Antibody variants against a BolA family transcriptional regulator

A glutamate on the N-terminal helix of the target, a BolA family transcriptional regulator, lies between two heavy-chain loops of an antibody Fv, with a leucine from each against it and an arginine pairing with its charge. All structures and changes in binding described here are computed, not measured in the lab.

Target sequence: MTARELRIREIIEGSLHPTLLEIENESHMHSGPGSETHFKVLVVAPAFEGKSRIDRQRMVNDLLKNEMQTGLHALTQRALTPQEFENQKDALNFISPECRGGSKR

Starting design: VH: QITLKESGPTLVKPTQTLTLTCTVSGFSLTDYAVHWIRQPPGKALEWLGVILRKGFTHYNAAFMSRLTITKDNSKNQVVLTMNNMDPVDTATYYCARSEFLRFYFTYWGQGTLVTVSS VL: DIQMTQSPSSLSASVGDRVTITCKASQDISNELAWYQQKPGKAPKLLIYDASTRHTGVPDRFSGSGYGTDFTFTISSLQPEDIATYFCQQYYDAPFTFGQGTKLEIK

Folding the sequences together gives this model.
């Protein structure tokens, strides 16, 4: 694990107080030789209440600005309220890729 | 004045569990990460693990199967638990505070020597 | 894990001498390297962080340089109180790792 993951966790947890934070290093999927530069984050936080998708992305990008300037080349993010997470969690468990139309509730 | 102080047993038998307490003063555990680091006699320092401000822990893979770090922010205490002690675990154990987002160690406890022998 | 190879393992020098100690990292660690002084029976003391920045209160005779894999620690004019073991530490990746140390003695 890089120190970058520990820093991202410290920054996001300290500023947004998420109810859930998941961090994945995706650098192996996008890198040329030796790159450790691509991360995916799922942030579930009450601080996103009343914020647009674009504003949430800006909030997270602003917090990680120094990381992005020092080697974090790509950040994929999902920024949800706790209620949105619960709603989407149920929908993800419901929808099967094999079924169209008739499997809906 | 920022201080850290390790306390706990100085002699442990093989297979026993070591519990050490780091008591901090002059800063809040809600503001800084605390690490455990040990030094076997005459050897290099070994980083054991960290507990971050919000309680996230990360351990050195060499020790993670028998290592737990916990804390109580209200008591200013960070606790190291290490199971199944062996004579090779004889070392001086330190707790140390890193800087925010920079994992070098500005403040160290004085250390406590733990001897593991029959 | 990132290995820190420090040299020399021991060093004997006279008061007033320039002393140089090196650390080599097994991979690029940018400038994420610290230097410590440890006297017998005492906790380590931070001297240098970010490869070249002196910690508050550290005398000017202590300096560091380097970037990437090769790092140097220098005492410009050795003083009697500088008898200690000196070691480097990387904080680029966990586990954070330390050099084996250089024991410094004064003739």
């Amino acid at each position: 694990m890089t120190a970058r993951e520990l820093r991202i966790r410290e920054i996001i947890e300290g500023s947004l107080h998420p109810t859930l934070l998941e961090i994945e290093n995706e650098s192996h999927m996008h890198s040329g030789p030796g790159s450790e530069t691509h991360f995916k984050v799922l942030v579930v936080a009450p601080a996103f209440e009343g914020k647009s998708r674009i504003d949430r992305q800006r909030m997270v990008n602003d917090l990680l600005k120094n990381e992005m300037q020092t080697g974090l080349h790509a950040l994929t993010q999902r920024a949800l309220t706790p209620q949105e997470f619960e709603n989407q969690k149920d929908a993800l468990n419901f929808i099967s890729p094999e079924c169209r139309g008739g499997s809906k509730r | 004045q920022i201080t850290l102080k390790e306390s706990g047993p100085t002699l442990v038998k093989p297979t026993q569990t070591l519990t050490l307490t780091c008591t901090v003063s002059g800063f809040s555990l809600t503001d800084y990460a605390v690490h455990w680091i040990r030094q076997p006699p005459g050897k290099a320092l070994e980083w054991l693990g960290v507990i971050l401000r919000k309680g996230f822990t990360h351990y050195n893979a060499a020790f993670m199967s028998r290592l737990t770090i916990t804390k109580d922010n209200s008591k200013n205490q960070v606790v190291l638990t290490m199971n199944n002690m062996d004579p090779v675990d004889t070392a001086t154990y330190y707790c140390a505070r890193s800087e925010f987002l920079r994992f070098y160690f500005t403040y160290w406890g004085q250390g406590t020597l733990v001897t593991v022998s029959s | 894990d990132i290995q820190m190879t420090q040299s020399p393992s021991s060093l004997s020098a006279s008061v007033g001498d320039r002393v140089t100690i090196t650390c080599k990292a097994s991979q690029d660690i940018s400038n994420e390297l610290a230097w410590y002084q440890q006297k017998p029976g005492k906790a380590p003391k931070l001297l240098i962080y970010d490869a070249s920045t002196r910690h508050t209160g550290v005398p000017d005779r202590f300096s560091g340089s380097g970037y990437g894999t090769d790092f140097t620690f220098t005492i410009s004019s050795l003083q009697p109180e500088d008898i200690a073991t000196y070691f480097c530490q990387q904080y680029y990746d966990a586990p954070f790792t330390f050099g084996q140390g250089t024991k410094l003695e004064i003739k």

Numbering is sequential along each chain, and antibody residues are marked VH or VL. The glutamate is target Glu10.

Step 1 is VH F100T, in CDR-H3. Assuming the antibody acquires it, the complex is predicted to be much less stable. VH Phe100 only grazes target Glu10, yet the threonine variant has no reliable binding pose. That contact does not explain the loss; the ring may help shape the loop.

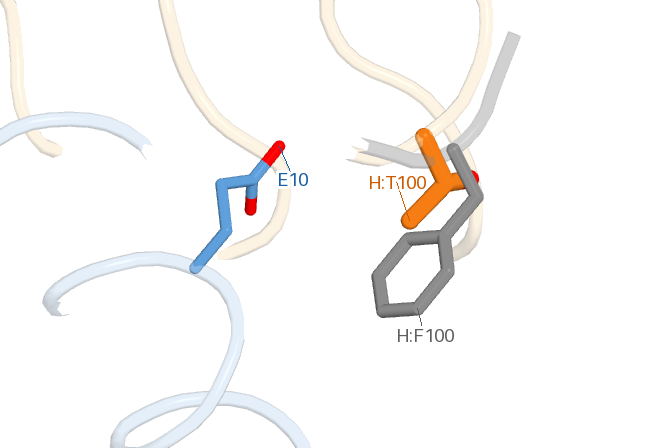
VH F100T near target Glu10, with the old side chain in gray, the new one in orange and the target in blue. In every panel, a dashed line is a polar contact in that particular model; the discussion ignores those that don't recur across predictions.

Step 2 modifies CDR-H2 through VH F56A, and predicted affinity falls sharply. VH Phe56 rests against target Leu6 and Arg9, and with alanine the antibody cannot be placed with confidence. A methyl group probably covers too little of the leucine and the arginine's hydrocarbon stem.

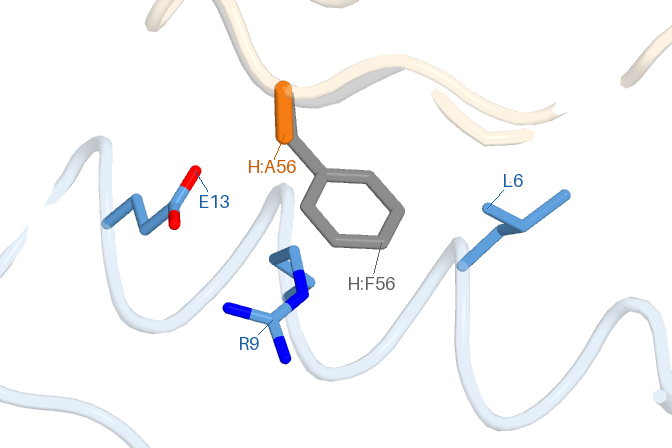
VH F56A, overlaid on the earlier design's pose, with target Leu6, Arg9 and Glu13.

Step 3 is VH F56Y/L101V. Relative to the start, still the best design so far, it seems in the model to strongly disfavor complex formation. It adds a hydroxyl to the VH Phe56 ring and shortens VH Leu101, which lies against target Arg7, Glu10 and Ile11. The new contacts are uncertain, and either mutation could be responsible.

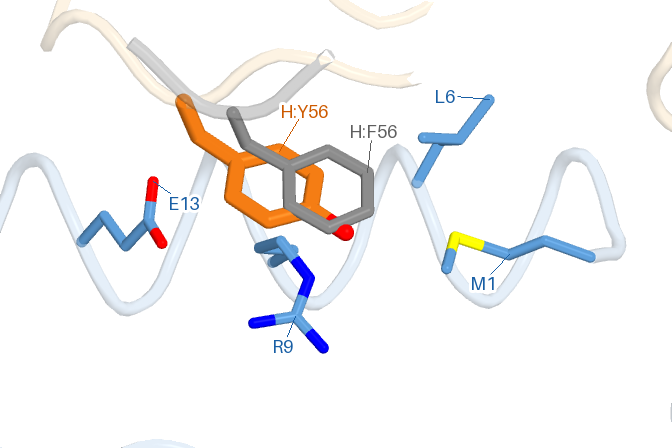
VH F56Y with target Met1, Leu6, Arg9 and Glu13.

With VL F96Y in step 4, the complex is expected to be far less stable. VL Phe96, in CDR-L3, meets target Leu6, while the tyrosine variant finds no dependable fit. The added hydroxyl may lack room or a polar partner beside the leucine.

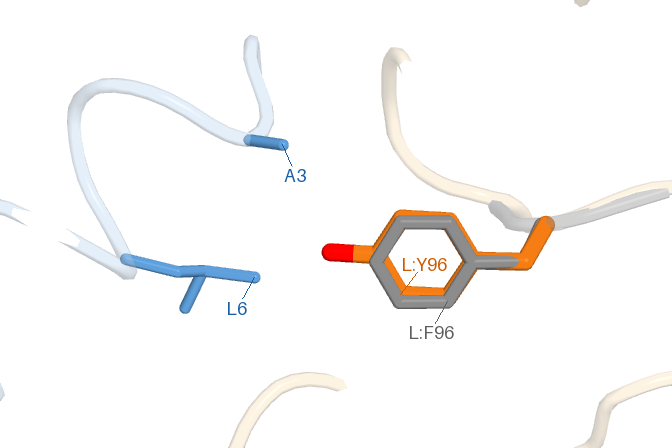
VL F96Y, overlaid on the earlier design's pose, with target Ala3 and Leu6.

Step 5 alters CDR-H2 through VH R53A, and computed affinity drops steeply. VH Arg53 holds target Glu10 through a salt bridge, close packing and hydrogen bonds involving both backbones. Alanine has neither the charge nor the reach, which is likely why no convincing complex emerges.

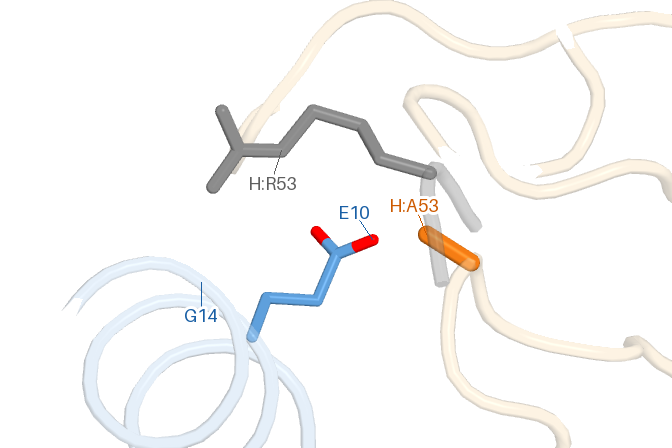
VH R53A with target Glu10 and Gly14.

Step 6 is VL Y92S, in CDR-L3. Relative to the start, it is predicted to favor complex formation, and it is carried forward. The tyrosine hardly reaches target Ala3, whereas the serine makes a backbone-to-backbone hydrogen bond with Ala3 and a hydrogen bond to target Glu36. The smaller residue may let the two backbones approach. Elsewhere, VH Lys54 gains contact with target Gly14, and VL Glu32 forms a salt bridge with target Arg7 but also nears the like charge of Glu36.

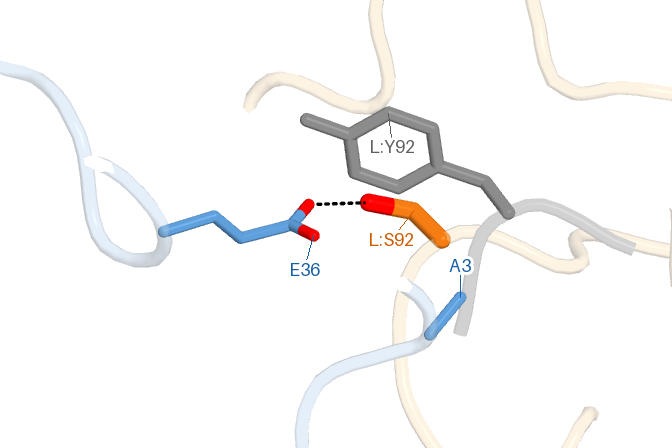
VL Y92S with target Ala3 and Glu36.

Once the antibody also acquires VL D93S in step 7, the modelled complex is more stable, making this the best design so far. VL Asp93 touches target Thr2 and sits near the negative charge of target Glu36. Serine removes that probable repulsion and hydrogen bonds to the backbone of target Met1. These gains apparently outweigh a lost contact between VH Phe103 and target Arg7.

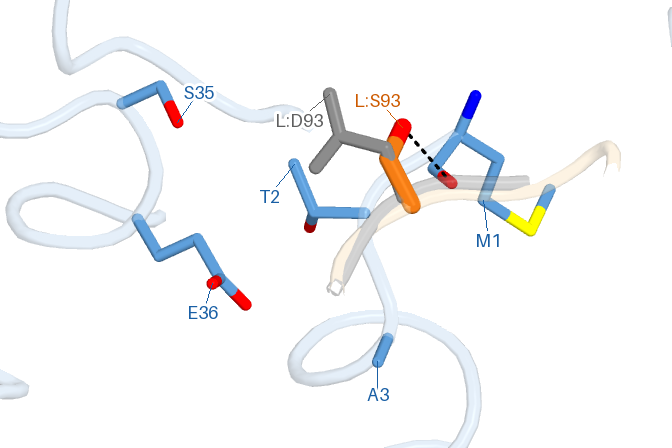
VL D93S with target Met1, Thr2, Ala3, Ser35 and Glu36.

Step 8 changes the neighboring position through VL A94M, and predicted affinity falls a long way. VL Ala94 shares a backbone hydrogen bond with target Met1, while the methionine variant has no trustworthy placement. The bond itself needs no side chain, so a long one may interfere by crowding the target's N-terminus.

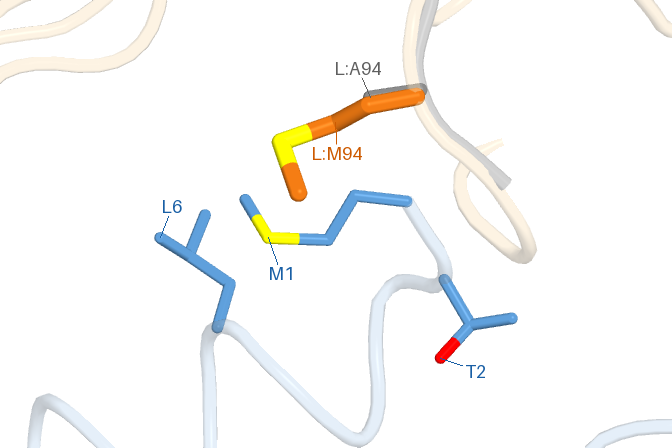
VL A94M with target Met1, Thr2 and Leu6.

Step 9 is VH F103P. Compared with the best design so far, it is predicted to weigh heavily against complex formation. VH Phe103 covers target Ala3 and Leu6, and with proline the binding mode is unresolved. Proline removes the aromatic surface and constrains the CDR-H3 backbone, either of which could account for the result.

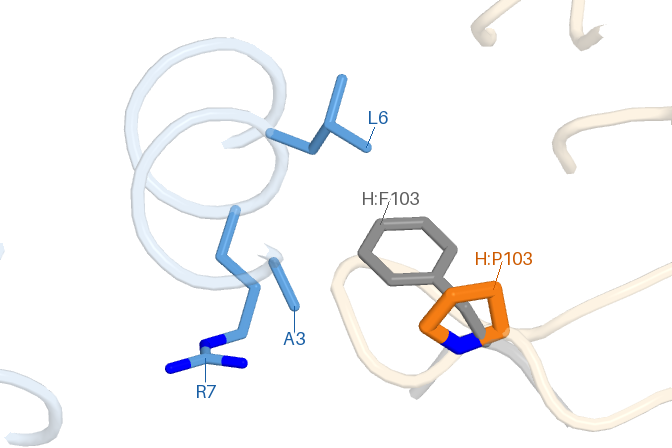
VH F103P, overlaid on the earlier design's pose, with target Ala3, Leu6 and Arg7.

Given VH F100Y/VL Y91H in step 10, the complex is predicted to be more stable, and both mutations are kept. VH Tyr100 retains the ring and brushes target Ile11 as well as Glu10. VL His91, like the tyrosine before it, only skims target Ala3. VH Arg102 also no longer lies close to target Arg7, which may ease repulsion between their positive charges. The direct contacts explain little, and neither mutation can be credited alone.

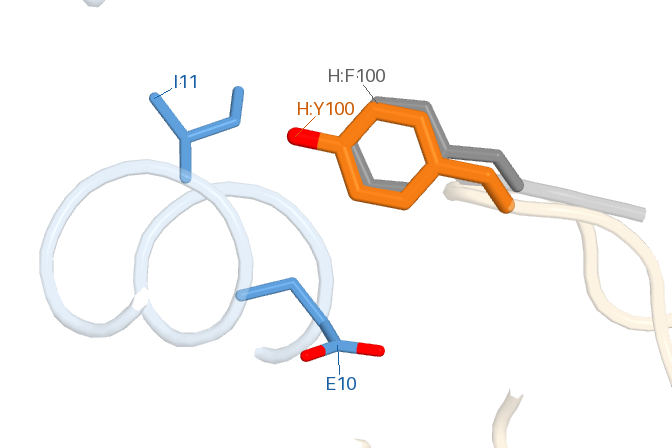
VH F100Y with target Glu10 and Ile11.

Step 11 modifies CDR-H2 through VH L52R/F56S, and modelled affinity falls greatly. Beforehand, VH Leu52 lies against target Arg9 and Glu10, and VH Phe56 against target Met1, Arg9 and Ser103. Afterwards, no contacts can be assigned reliably. A positive charge beside Arg9, the loss of the ring, or both may be the cause.

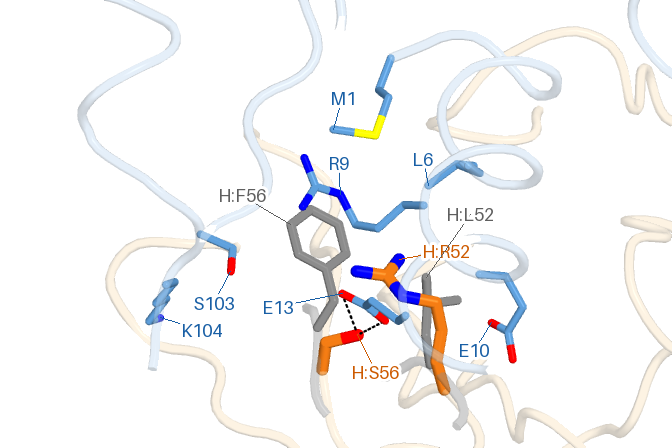
VH L52R/F56S with target Met1, Leu6, Arg9, Glu10, Glu13, Ser103 and Lys104.

Step 12 is VH R53Y. Relative to the best design so far, it appears in the prediction to make complex formation much less favorable. Tyrosine still contacts target Glu10 and hydrogen bonds to its backbone, and it also reaches target Gly14. However, the salt bridge and the bond from the antibody's backbone are gone, and VH Phe56 loses target Ser103. Together with the alanine variant, this suggests that the position needs arginine's charge and that bulk is no substitute.

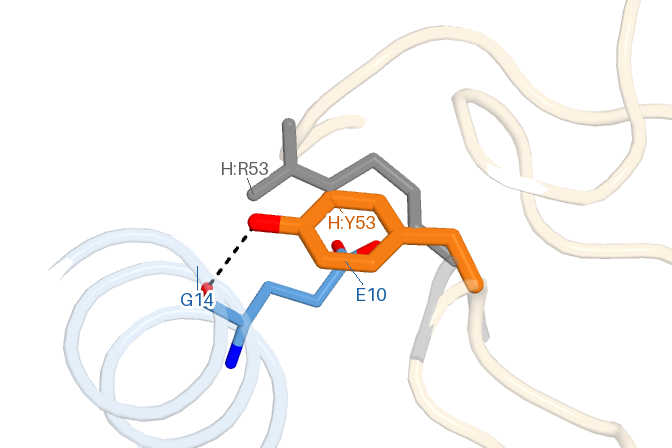
VH R53Y with target Glu10 and Gly14.

If the antibody takes on VH L101F, as in step 13, the complex is expected to be much less stable. VH Leu101 fits against target Arg7, Glu10 and Ile11, on adjacent turns of the helix. The phenylalanine variant settles into no clear pose, perhaps because a rigid ring is too large for that space.

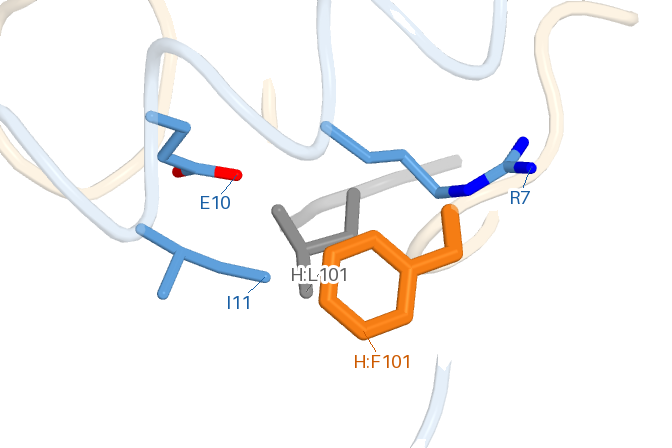
VH L101F with target Arg7, Glu10 and Ile11.

Step 14 introduces VH A33E/VL S92W, and computed affinity declines sharply. VH Ala33, in CDR-H1, is just within reach of target Glu10, while VL Ser92 bonds to the backbone of target Ala3. The variant's own contacts are in doubt. Glutamate could repel Glu10 and tryptophan could force the backbones apart, but the two effects cannot be separated.

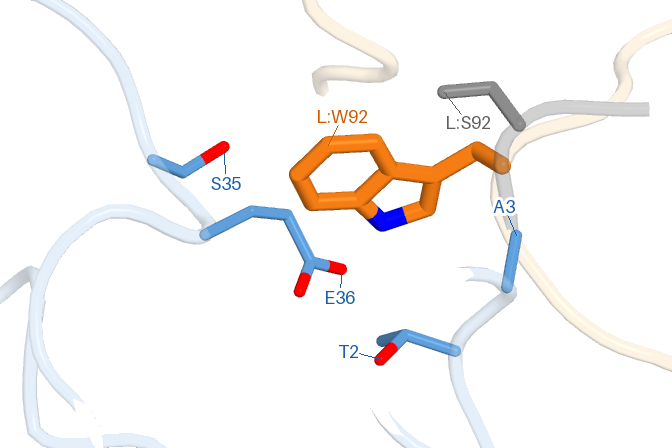
VL S92W with target Thr2, Ala3, Ser35 and Glu36.

Step 15 is VL H91M. Relative to the best design so far, it is predicted to leave complex formation about the same, so histidine stays. Both side chains make only glancing contact with target Ala3, which may be why the exchange matters little.

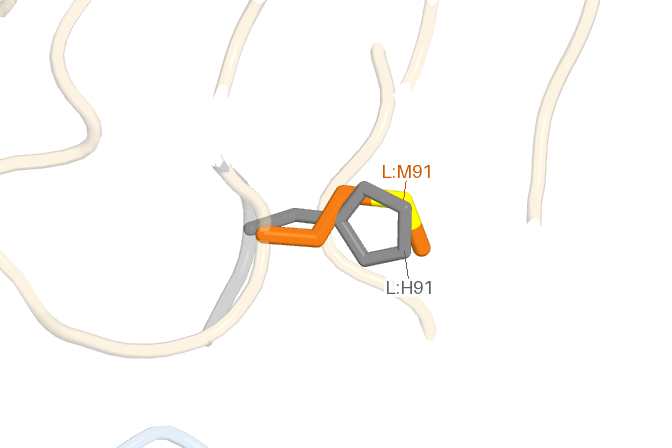
VL H91M, with no target residue near enough to be drawn.

The best design overall is that of step 10, carrying VH F100Y and VL Y91H/Y92S/D93S. It is predicted to bind far better than the start, with moderate confidence in the modelled interface.

Final design: VH: QITLKESGPTLVKPTQTLTLTCTVSGFSLTDYAVHWIRQPPGKALEWLGVILRKGFTHYNAAFMSRLTITKDNSKNQVVLTMNNMDPVDTATYYCARSEYLRFYFTYWGQGTLVTVSS VL: DIQMTQSPSSLSASVGDRVTITCKASQDISNELAWYQQKPGKAPKLLIYDASTRHTGVPDRFSGSGYGTDFTFTISSLQPEDIATYFCQQHSSAPFTFGQGTKLEIK

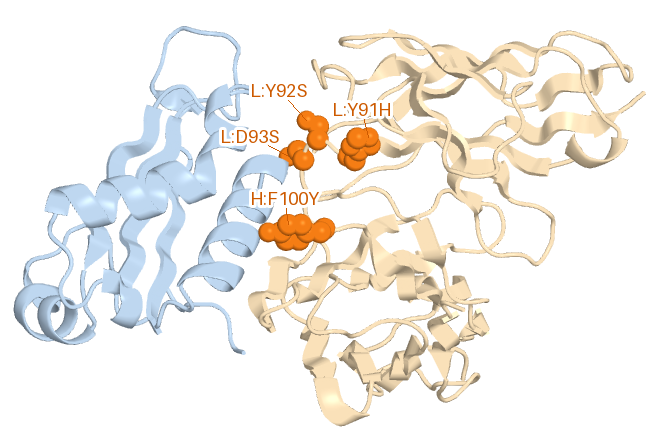
The whole final complex, with the target in pale blue, the antibody in pale orange and the side chains that differ from the start as orange spheres.

The predictions favor a binder that meets target Glu10 with an arginine at VH 53 and flanks that pair with leucines at VH 52 and VH 101. They also favor phenylalanines over the start of the target chain: VH Phe56 on Met1 and Arg9, VH Phe103 on Ala3, Leu6 and Arg7, and VL Phe96 on Leu6. An aromatic ring is preferred at VH 100 despite its slight contact. In CDR-L3, small uncharged residues do best, with VL Ser92, Ser93 and Ala94 hydrogen bonding to the backbone of target Met1 and Ala3, while VL 91 accepts histidine or methionine.

The predictions count against replacing VH Arg53, removing the rings at VH 56, 100 or 103, enlarging VH 101 or VL 94, and adding a hydroxyl at VL 96. More tentatively, they argue against bulk at VL 92 and against placing like charges beside target Arg7, Arg9, Glu10 or Glu36.